Side-chain requirements for a nanobody against a Loktanella arginine transporter

A largely helical surface that mixes aromatic, aliphatic and charged side chains poses a double problem: a binder must cover nonpolar atoms closely while leaving polar groups with water or a partner. Here that surface belongs to an arginine transporter from Loktanella, and the binder is a nanobody.

Target sequence: MRIIFLGLALVTLNSCGAGVRGEMGKACMASGRSAANSALCSCVQKTANGTLTNRDQKLASTFFEDPQKAQDIRQSDSSTHEAFWTRYRKFTGQAERSCR

Starting nanobody: DVQLVESGGGLVQAGGSLRLSCAASGFTFSNYMMYWGRQAPGKGREWVSGISPDGSFTAYASSVKGRFTISRDNAKNTLYLQMNNLKPEDTALYYCVKPKGALSVLRLYDYNSFYWGQGTQVTVSS

This is the structural model for those sequences.
């Protein structure tokens, strides 16, 4: 029996899609292809865990419910939003390199 | 070739309604999240709404939530936007939008990660 240990050790038994159950993984699953989404979206969630704080992931998940919010944060001059934006661009760049 | 052909725009008085359609071809429509975007005169593009492949999840910009309803018919490869209680600030060229790749939906800040149709003009008079 092979269990994927990504810091989610024993929970993988009842959560083969544990990576897709996080905020970013769920958003990924909602937007992707039906047949192969769980592997891609697990990778997206793993990448988010390594590049975004939990607070960042909650904020980013709201982009899927309000897509214009991503543009609003990009254009914000708030130092908090600028810091988030830097981490988010790192996340998306790394996901594109690592997940596929 | 991906093709997105919008229709249903026109001139309408404030408070009125319009329904936009987008005929999609050149890809498996039911596999992709789809979006509506718009561009008002002299302004940058903005996102309006999104819908998941099976239609079970919908998203709206705060400026249109409660007034606009996105839907899709996967059997007809058609995306819809019902626009109610229209306001002059809704005047724009409205686009049907498709992600270029599986991860494009993470890049809503980058309009070039998406295919955009030609657009249909909606003009709301006061």
């Amino acid at each position: 029996m092979r269990i994927i240990f990504l810091g989610l050790a024993l929970v993988t038994l009842n959560s083969c899609g544990a990576g897709v159950r996080g905020e970013m993984g769920k958003a990924c699953m909602a937007s992707g292809r039906s047949a192969a989404n769980s592997a891609l979206c697990s990778c997206v969630q793993k990448t988010a865990n390594g590049t975004l704080t939990n607070r960042d992931q909650k904020l980013a998940s709201t982009f899927f419910e309000d897509p214009q919010k991503a543009q609003d944060i990009r254009q914000s001059d708030s130092s908090t939003h600028e810091a988030f934006w830097t981490r988010y661009r790192k996340f998306t760049g790394q996901a594109e390199r690592s997940c596929r | 070739d991906v093709q997105l052909v919008e229709s249903g725009g026109g001139l309408v008085q404030a408070g009125g309604s319009l329904r936009l359609s987008c005929a999609a071809s050149g890809f498996t429509f039911s596999n992709y999240m789809m979006y509506w975007g718009r561009q008002a005169p002299g302004k940058g593009r903005e996102w309006v709404s999104g819908i998941s492949p099976d239609g079970s999840f919908t998203a709206y910009a705060s400026s249109v939530k409660g007034r606009f309803t996105i839907s899709r018919d996967n059997a007809k490869n058609t995306l819809y936007l019902q626009m109610n209680n229209l306001k002059p600030e809704d005047t724009a060229l409205y686009y049907c939008v498709k992600p270029k790749g599986a991860l494009s939906v993470l890049r809503l800040y980058d309009y070039n990660s998406f295919y955009w149709g030609q657009g249909t003009q909606v003009t709301v008079s006061s």

All structures and effects on binding are computational judgements of a modelled interface, not measurements. Numbering is sequential along each chain and follows no antibody scheme. Each round is compared with the parent, the best design so far. Swapped residues belong to the binder, and the residues they contact to the target.

1. S52K and F57L alter CDR2, where S52 has no stable contact and F57 rests on target F64 and E65. The pair is predicted to impair binding. K52 reaches A30, but L57 finds no partner, and binder Y60 loses its backbone hydrogen bond with E65. Either swap could be responsible.

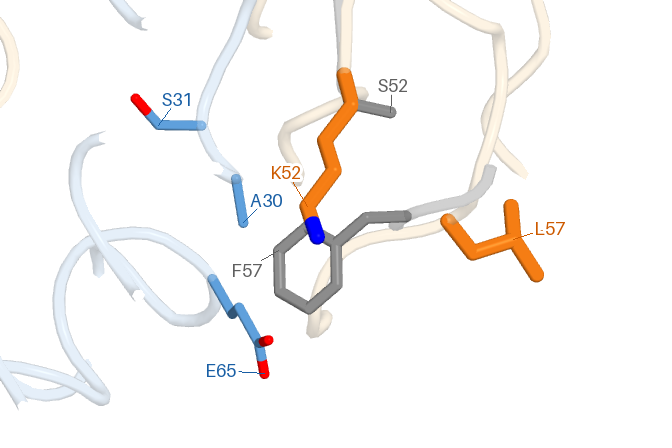
F57L and S52K near target A30, S31 and E65, with the old binder laid onto the new pose, old side chains gray, new ones orange and target residues blue. Dashes in these pictures mark polar contacts in a single prediction; the text goes by what most predictions agree on, which may be fewer bonds.

2. S52F alone puts a ring in place of the unengaged serine. It is predicted to be neutral and is not kept. F52 lies against A30 while binder L103 leaves target L40, changes that may offset each other.

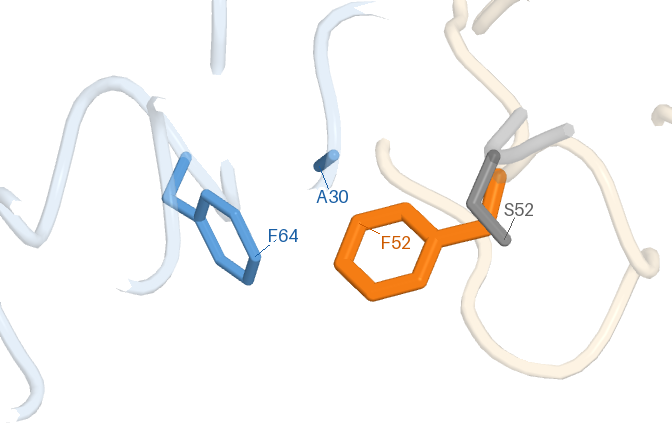
S52F beside target A30 and F64.

3. Y35V, P53E and Y109F span all three CDRs. Y35 grazes P67, P53 grazes S31 and G32, and Y109 lies against R74, W85 and Y88 while hydrogen bonding to T92. The result is a large predicted loss. V35 disengages, E53 stays peripheral, and F109 trades Y88 and T92 for A70 and Q71. Binder W47 and Y60 also lose backbone hydrogen bonds, suggesting a disturbance beyond the swapped positions.

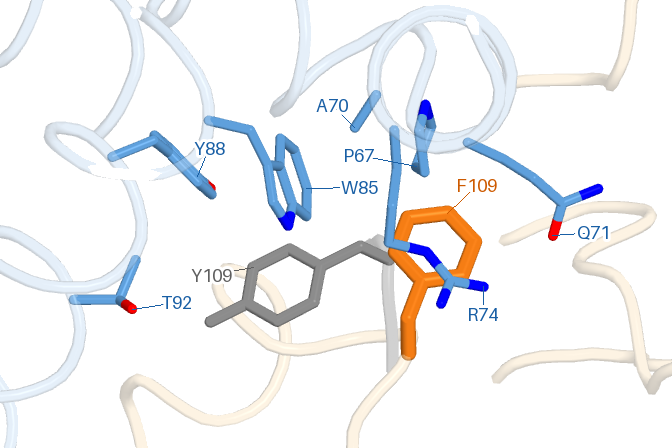
Y109F among target A70, Q71, R74, W85, Y88 and T92.

4. L103E, Y109D and D110N fall in CDR3. L103 contacts L40, E96 and C99, Y109 occupies the patch around W85, and D110 has no regular partner. Together they are predicted to be strongly deleterious. E103 only brushes L40, D109 retains just W85, and N110 remains free. A carboxylate near nonpolar L40 and acidic E96 is a plausible cost, though it is not isolated.

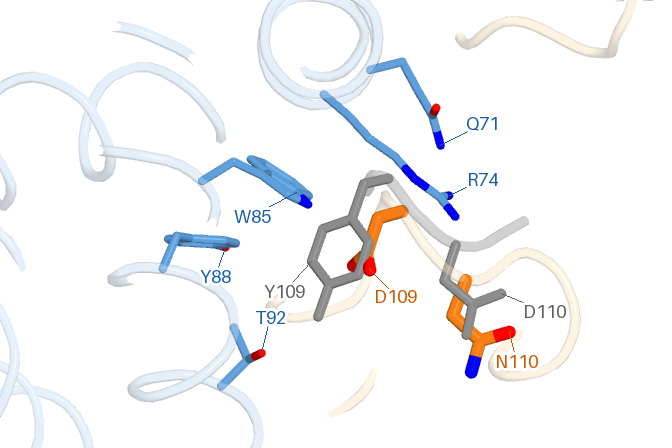
Y109D and D110N with target Q71, R74 and W85.

5. Y35R replaces the CDR1 tyrosine that skims P67, and A59F enlarges the CDR2 alanine resting on E65. A predicted loss follows. R35 hydrogen bonds to the F64 backbone and F59 keeps E65, but binder framework residue W47 parts from Q68. The new bond may not repay that disruption.

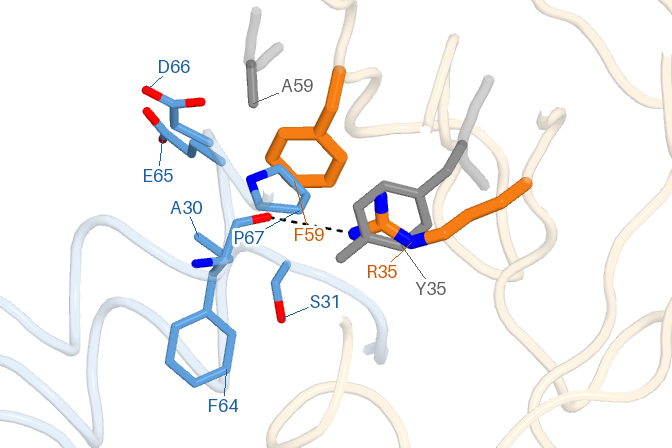
A59F and Y35R near target F64, E65 and P67.

6. L108F and Y109E change CDR3 neighbours that contact P67 and the W85 patch, respectively. The combination is predicted to be harmless, and the parent stays. F108 adds F63, while E109 keeps R74 and W85 but gives up Y88 and T92. The tyrosine's hydrogen bond therefore seems dispensable here, although the swaps could be compensating for each other.

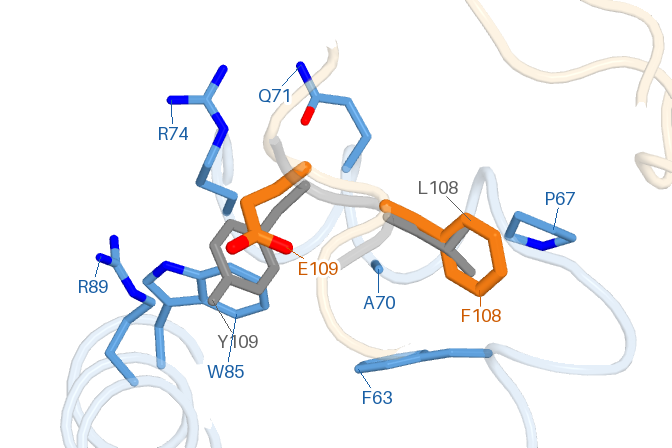
Y109E and L108F with target F63, P67, R74 and W85.

7. Y109F removes the hydroxyl that bonds to T92, and D110E lengthens an unpaired acid. This is predicted to be very harmful. E110 forms a salt bridge with R89 and F109 picks up A70 and Q71, but the nanobody shifts, breaking the backbone hydrogen bonds of binder W47 and Y60. The ion pair apparently cannot make up for the altered seating.

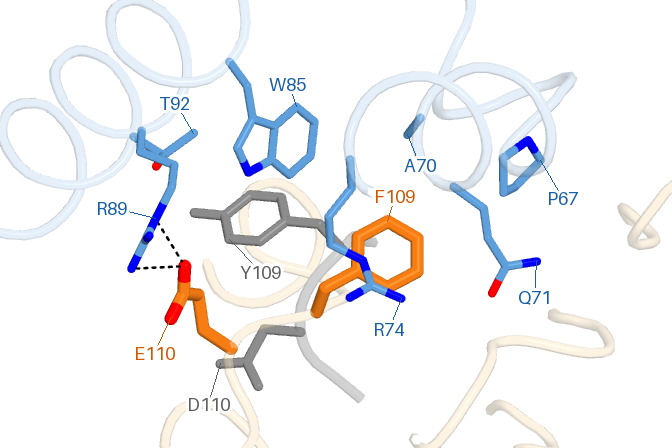
Y109F and D110E near target Q71, R74, W85 and R89.

8. S52F returns alongside L106F in CDR3. S52 is unengaged, whereas L106 sits among V44, F64 and F91 with a backbone hydrogen bond to Y88. The swaps are predicted to improve binding, and both enter the parent. F106 keeps those contacts and adds M24, A27 and C28, F52 meets A30, and binder N31 and M33 gain backbone bonds with target R33 and S31. Since S52F alone is neutral, fuller occupation of the hydrophobic pocket by F106 probably drives the gain, perhaps with help from F52.

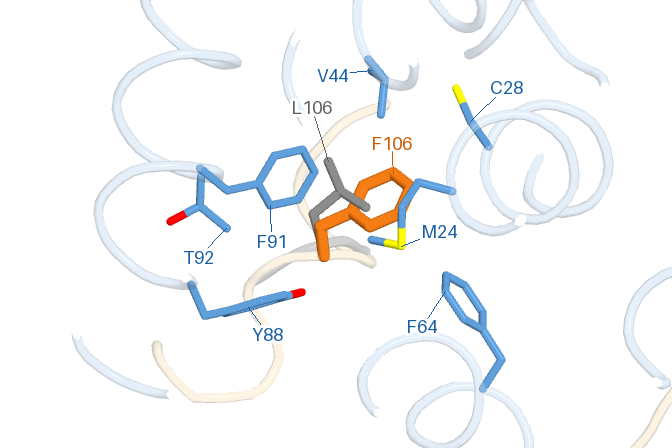
L106F among target M24, C28, V44, F64 and F91.

9. A102L extends a CDR3 alanine that touches target A35. It is predicted to be beneficial and is carried forward. L102 now meets L40, binder P53 and D54 settle against R33, and binder L108 gains a backbone hydrogen bond to Q71. Pairing two leucines likely buries nonpolar surface beyond a methyl group's reach.

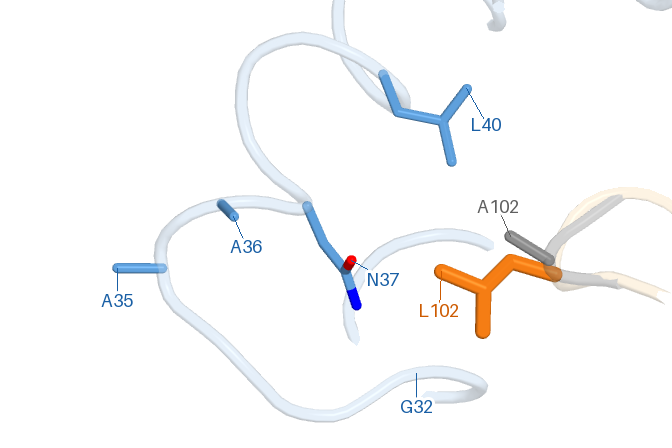
A102L beside target A35, N37 and L40.

10. L108F now comes alone, replacing a leucine that contacts F63 and P67 and makes the backbone bond to Q71. The predicted loss is large. F108 adds A70, but the backbone bonds to Q71 from binder positions 108 and 109 both disappear. The ring may displace this stretch of loop, a cost that round 6 suggests depends on the surrounding sequence.

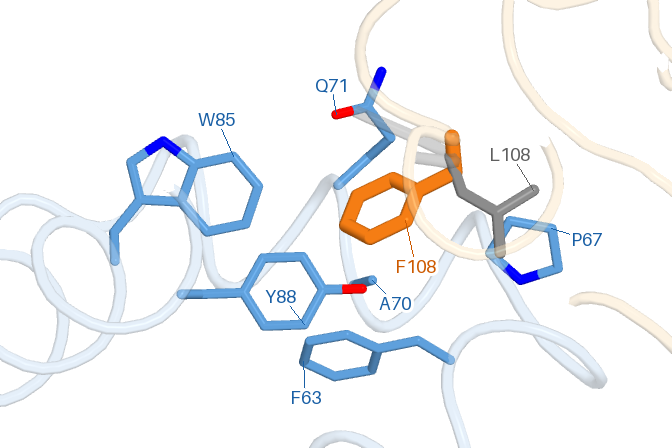
L108F with target F63, P67, A70 and Q71.

11. S56D in CDR2 and P99L in CDR3, neither at a contact position, accompany L108F over F63 and P67. The set is predicted to impair binding severely. D56 and L99 stay off the target, while F108 adds F64 and again lacks the Q71 bond. Given round 10, the ring could suffice to explain this.

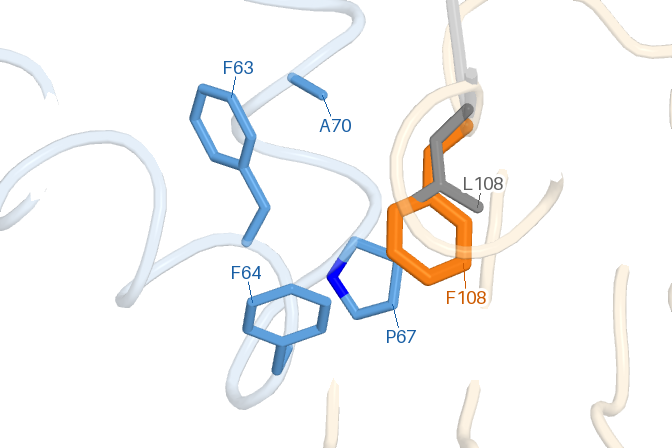
L108F against target F63, F64, P67 and A70.

12. F57N removes a ring lying on E65, and V105L enlarges a CDR3 valine lying on F64. These are predicted to be harmful. N57 loses contact, L105 spreads onto A27 and S31, and binder M33 and Y35 separate from F64 and P67. Leucine may crowd CDR1, but its effect cannot be separated from the asparagine's.

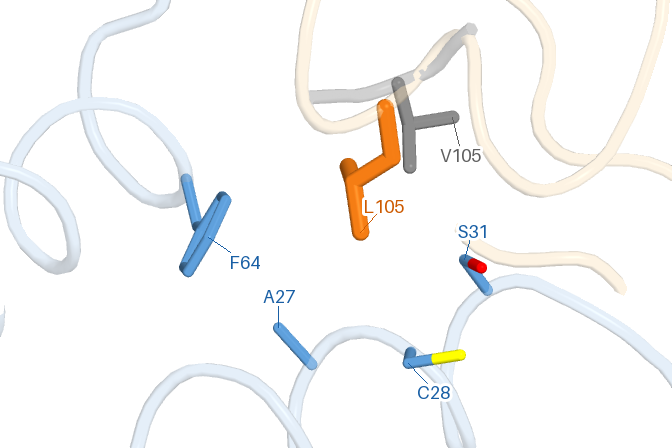
V105L near target A27, C28, S31 and F64.

13. V105Y puts an aromatic side chain at the same contact with F64. It is predicted to be highly deleterious. Y105 keeps F64, adds C28 and hydrogen bonds to S31, so the contacts do not explain the result. The space may be too tight for a ring.

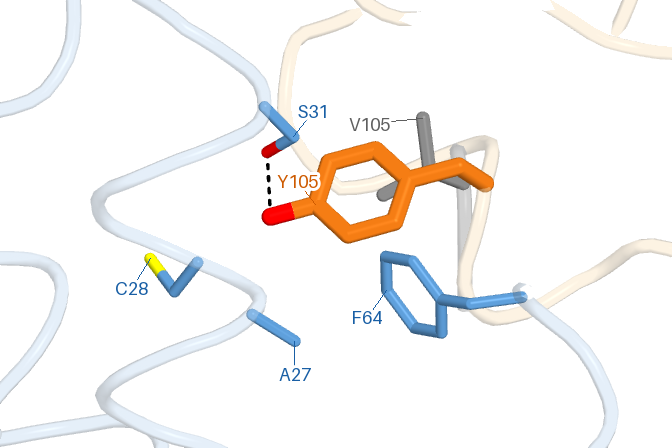
V105Y with target C28, S31 and F64.

14. F52M, V105G and F106L alter three residues that share target F64, with F52 also on A30 and F106 in the pocket. A heavy predicted loss results. All three positions release F64, and L106 also misses M24 and C28. Thinning this hydrophobic cluster is the likely cause.

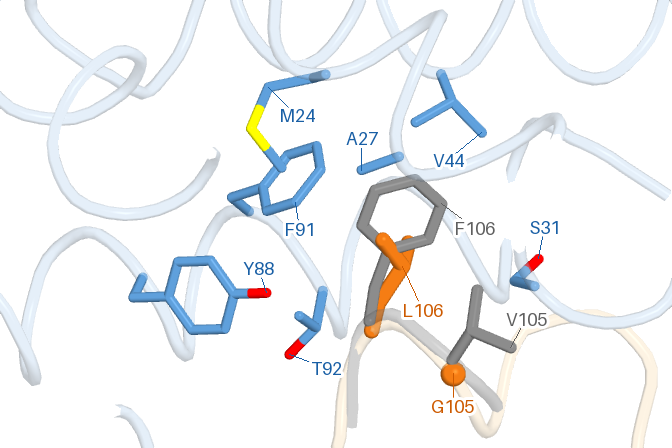
F106L and V105G near target M24, S31, V44 and F91.

15. A59L enlarges the alanine on E65. The swap is predicted to be neutral, leaving the parent unchanged. L59 adds F64 and P67, but binder F57 leaves E65 and binder L108 leaves F63, so contact seems merely redistributed.

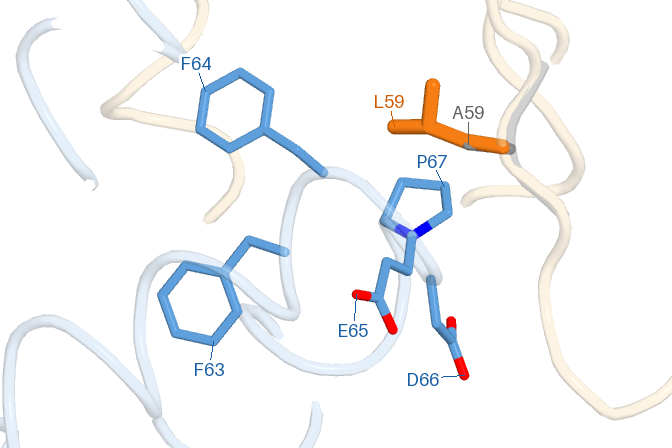
A59L beside target F64, E65 and P67.

16. V105G alone deletes the side chain resting on F64. Binding is predicted to be greatly impaired. G105 scarcely reaches F64, and binder Y35 loses P67. Glycine probably leaves a gap and loosens the loop. With the larger replacements also faring poorly, valine appears well matched to this space.

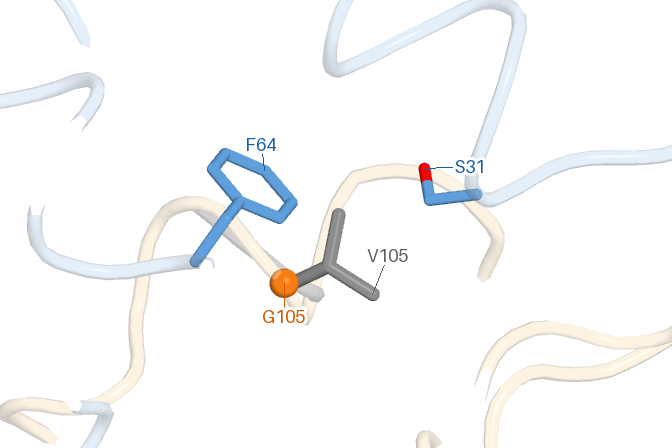
V105G with target S31 and F64.

17. F57R joins Y109D and D110N. F57 contacts E65, Y109 covers R74, W85 and Y88 and bonds to Q71 and T92, and D110 grazes Q71. The trio is predicted to be helpful, and all are kept. R57 only brushes A30 and F64, D109 retains W85 and its backbone bond to Q71, and N110 still grazes Q71. Binder R107 gains a salt bridge with E96. Better charge matching near target E65 and R74 is possible, though the contacts do not establish it. The recurrence of Y109D and D110N points to L103E, or the earlier parent, as the difficulty in round 4.

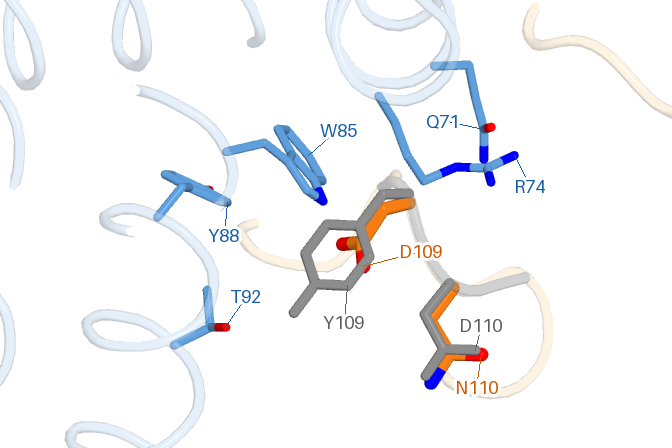
Y109D and D110N among target Q71, R74, W85, Y88 and T92.

18. F52I replaces the ring on A30, S31 and F64, while R107T replaces the CDR3 arginine that touches T92 and pairs with E96. The outcome is a large predicted loss. I52 makes only glancing contact, T107 keeps T92 without the salt bridge, and binder F106 loses F64. Poorer packing and the missing charge may both contribute.

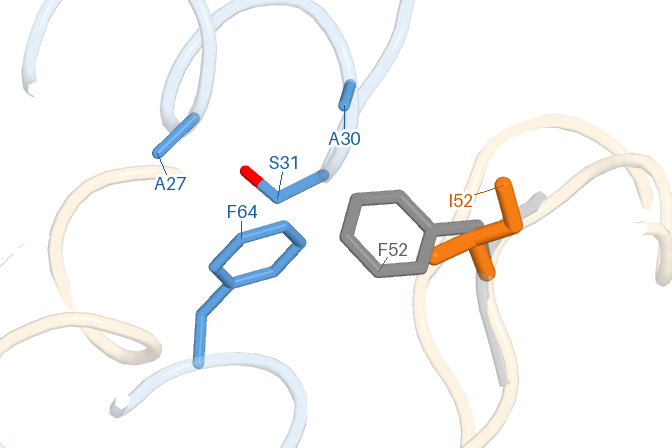
F52I near target A27, A30, S31 and F64.

The best design comes from round 17 and carries S52F, F57R, A102L, L106F, Y109D and D110N. It is predicted to bind far better than the start, with a confidently modelled interface.

Final nanobody: DVQLVESGGGLVQAGGSLRLSCAASGFTFSNYMMYWGRQAPGKGREWVSGIFPDGSRTAYASSVKGRFTISRDNAKNTLYLQMNNLKPEDTALYYCVKPKGLLSVFRLDNYNSFYWGQGTQVTVSS

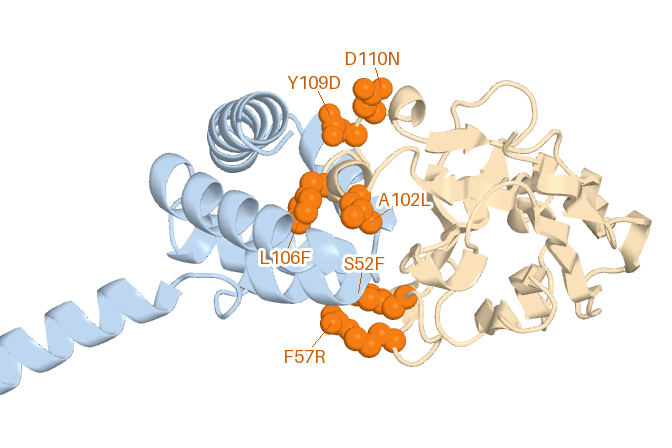
The final complex, with the target pale blue, the binder pale orange and side chains that differ from the start as orange spheres.

The predictions favor a closely fitted hydrophobic CDR3: phenylalanine at 106 in the pocket of target M24, C28, V44, F64 and F91, leucine at 102 against target L40, valine at 105 on target F64, and leucine at 108 on target P67. The favored design also has a ring at 52, leucine at 103 and arginine at 107 opposite target E96, though replacements of these are seen only alongside other swaps. Backbone hydrogen bonds to target S31, R33, E65, Q68 and Q71 surround this core. Binder position 109 can accept an acid and 57 an arginine in suitable combinations, and 59 tolerates leucine.

The predictions disfavor glycine or tyrosine at 105 and a ring at 108 once the loop bonds to target Q71. Less certainly, they also disfavor leucine at 105, an acid at 103 and phenylalanine at 109. Added contacts seldom pay here when they come at the cost of backbone hydrogen bonds.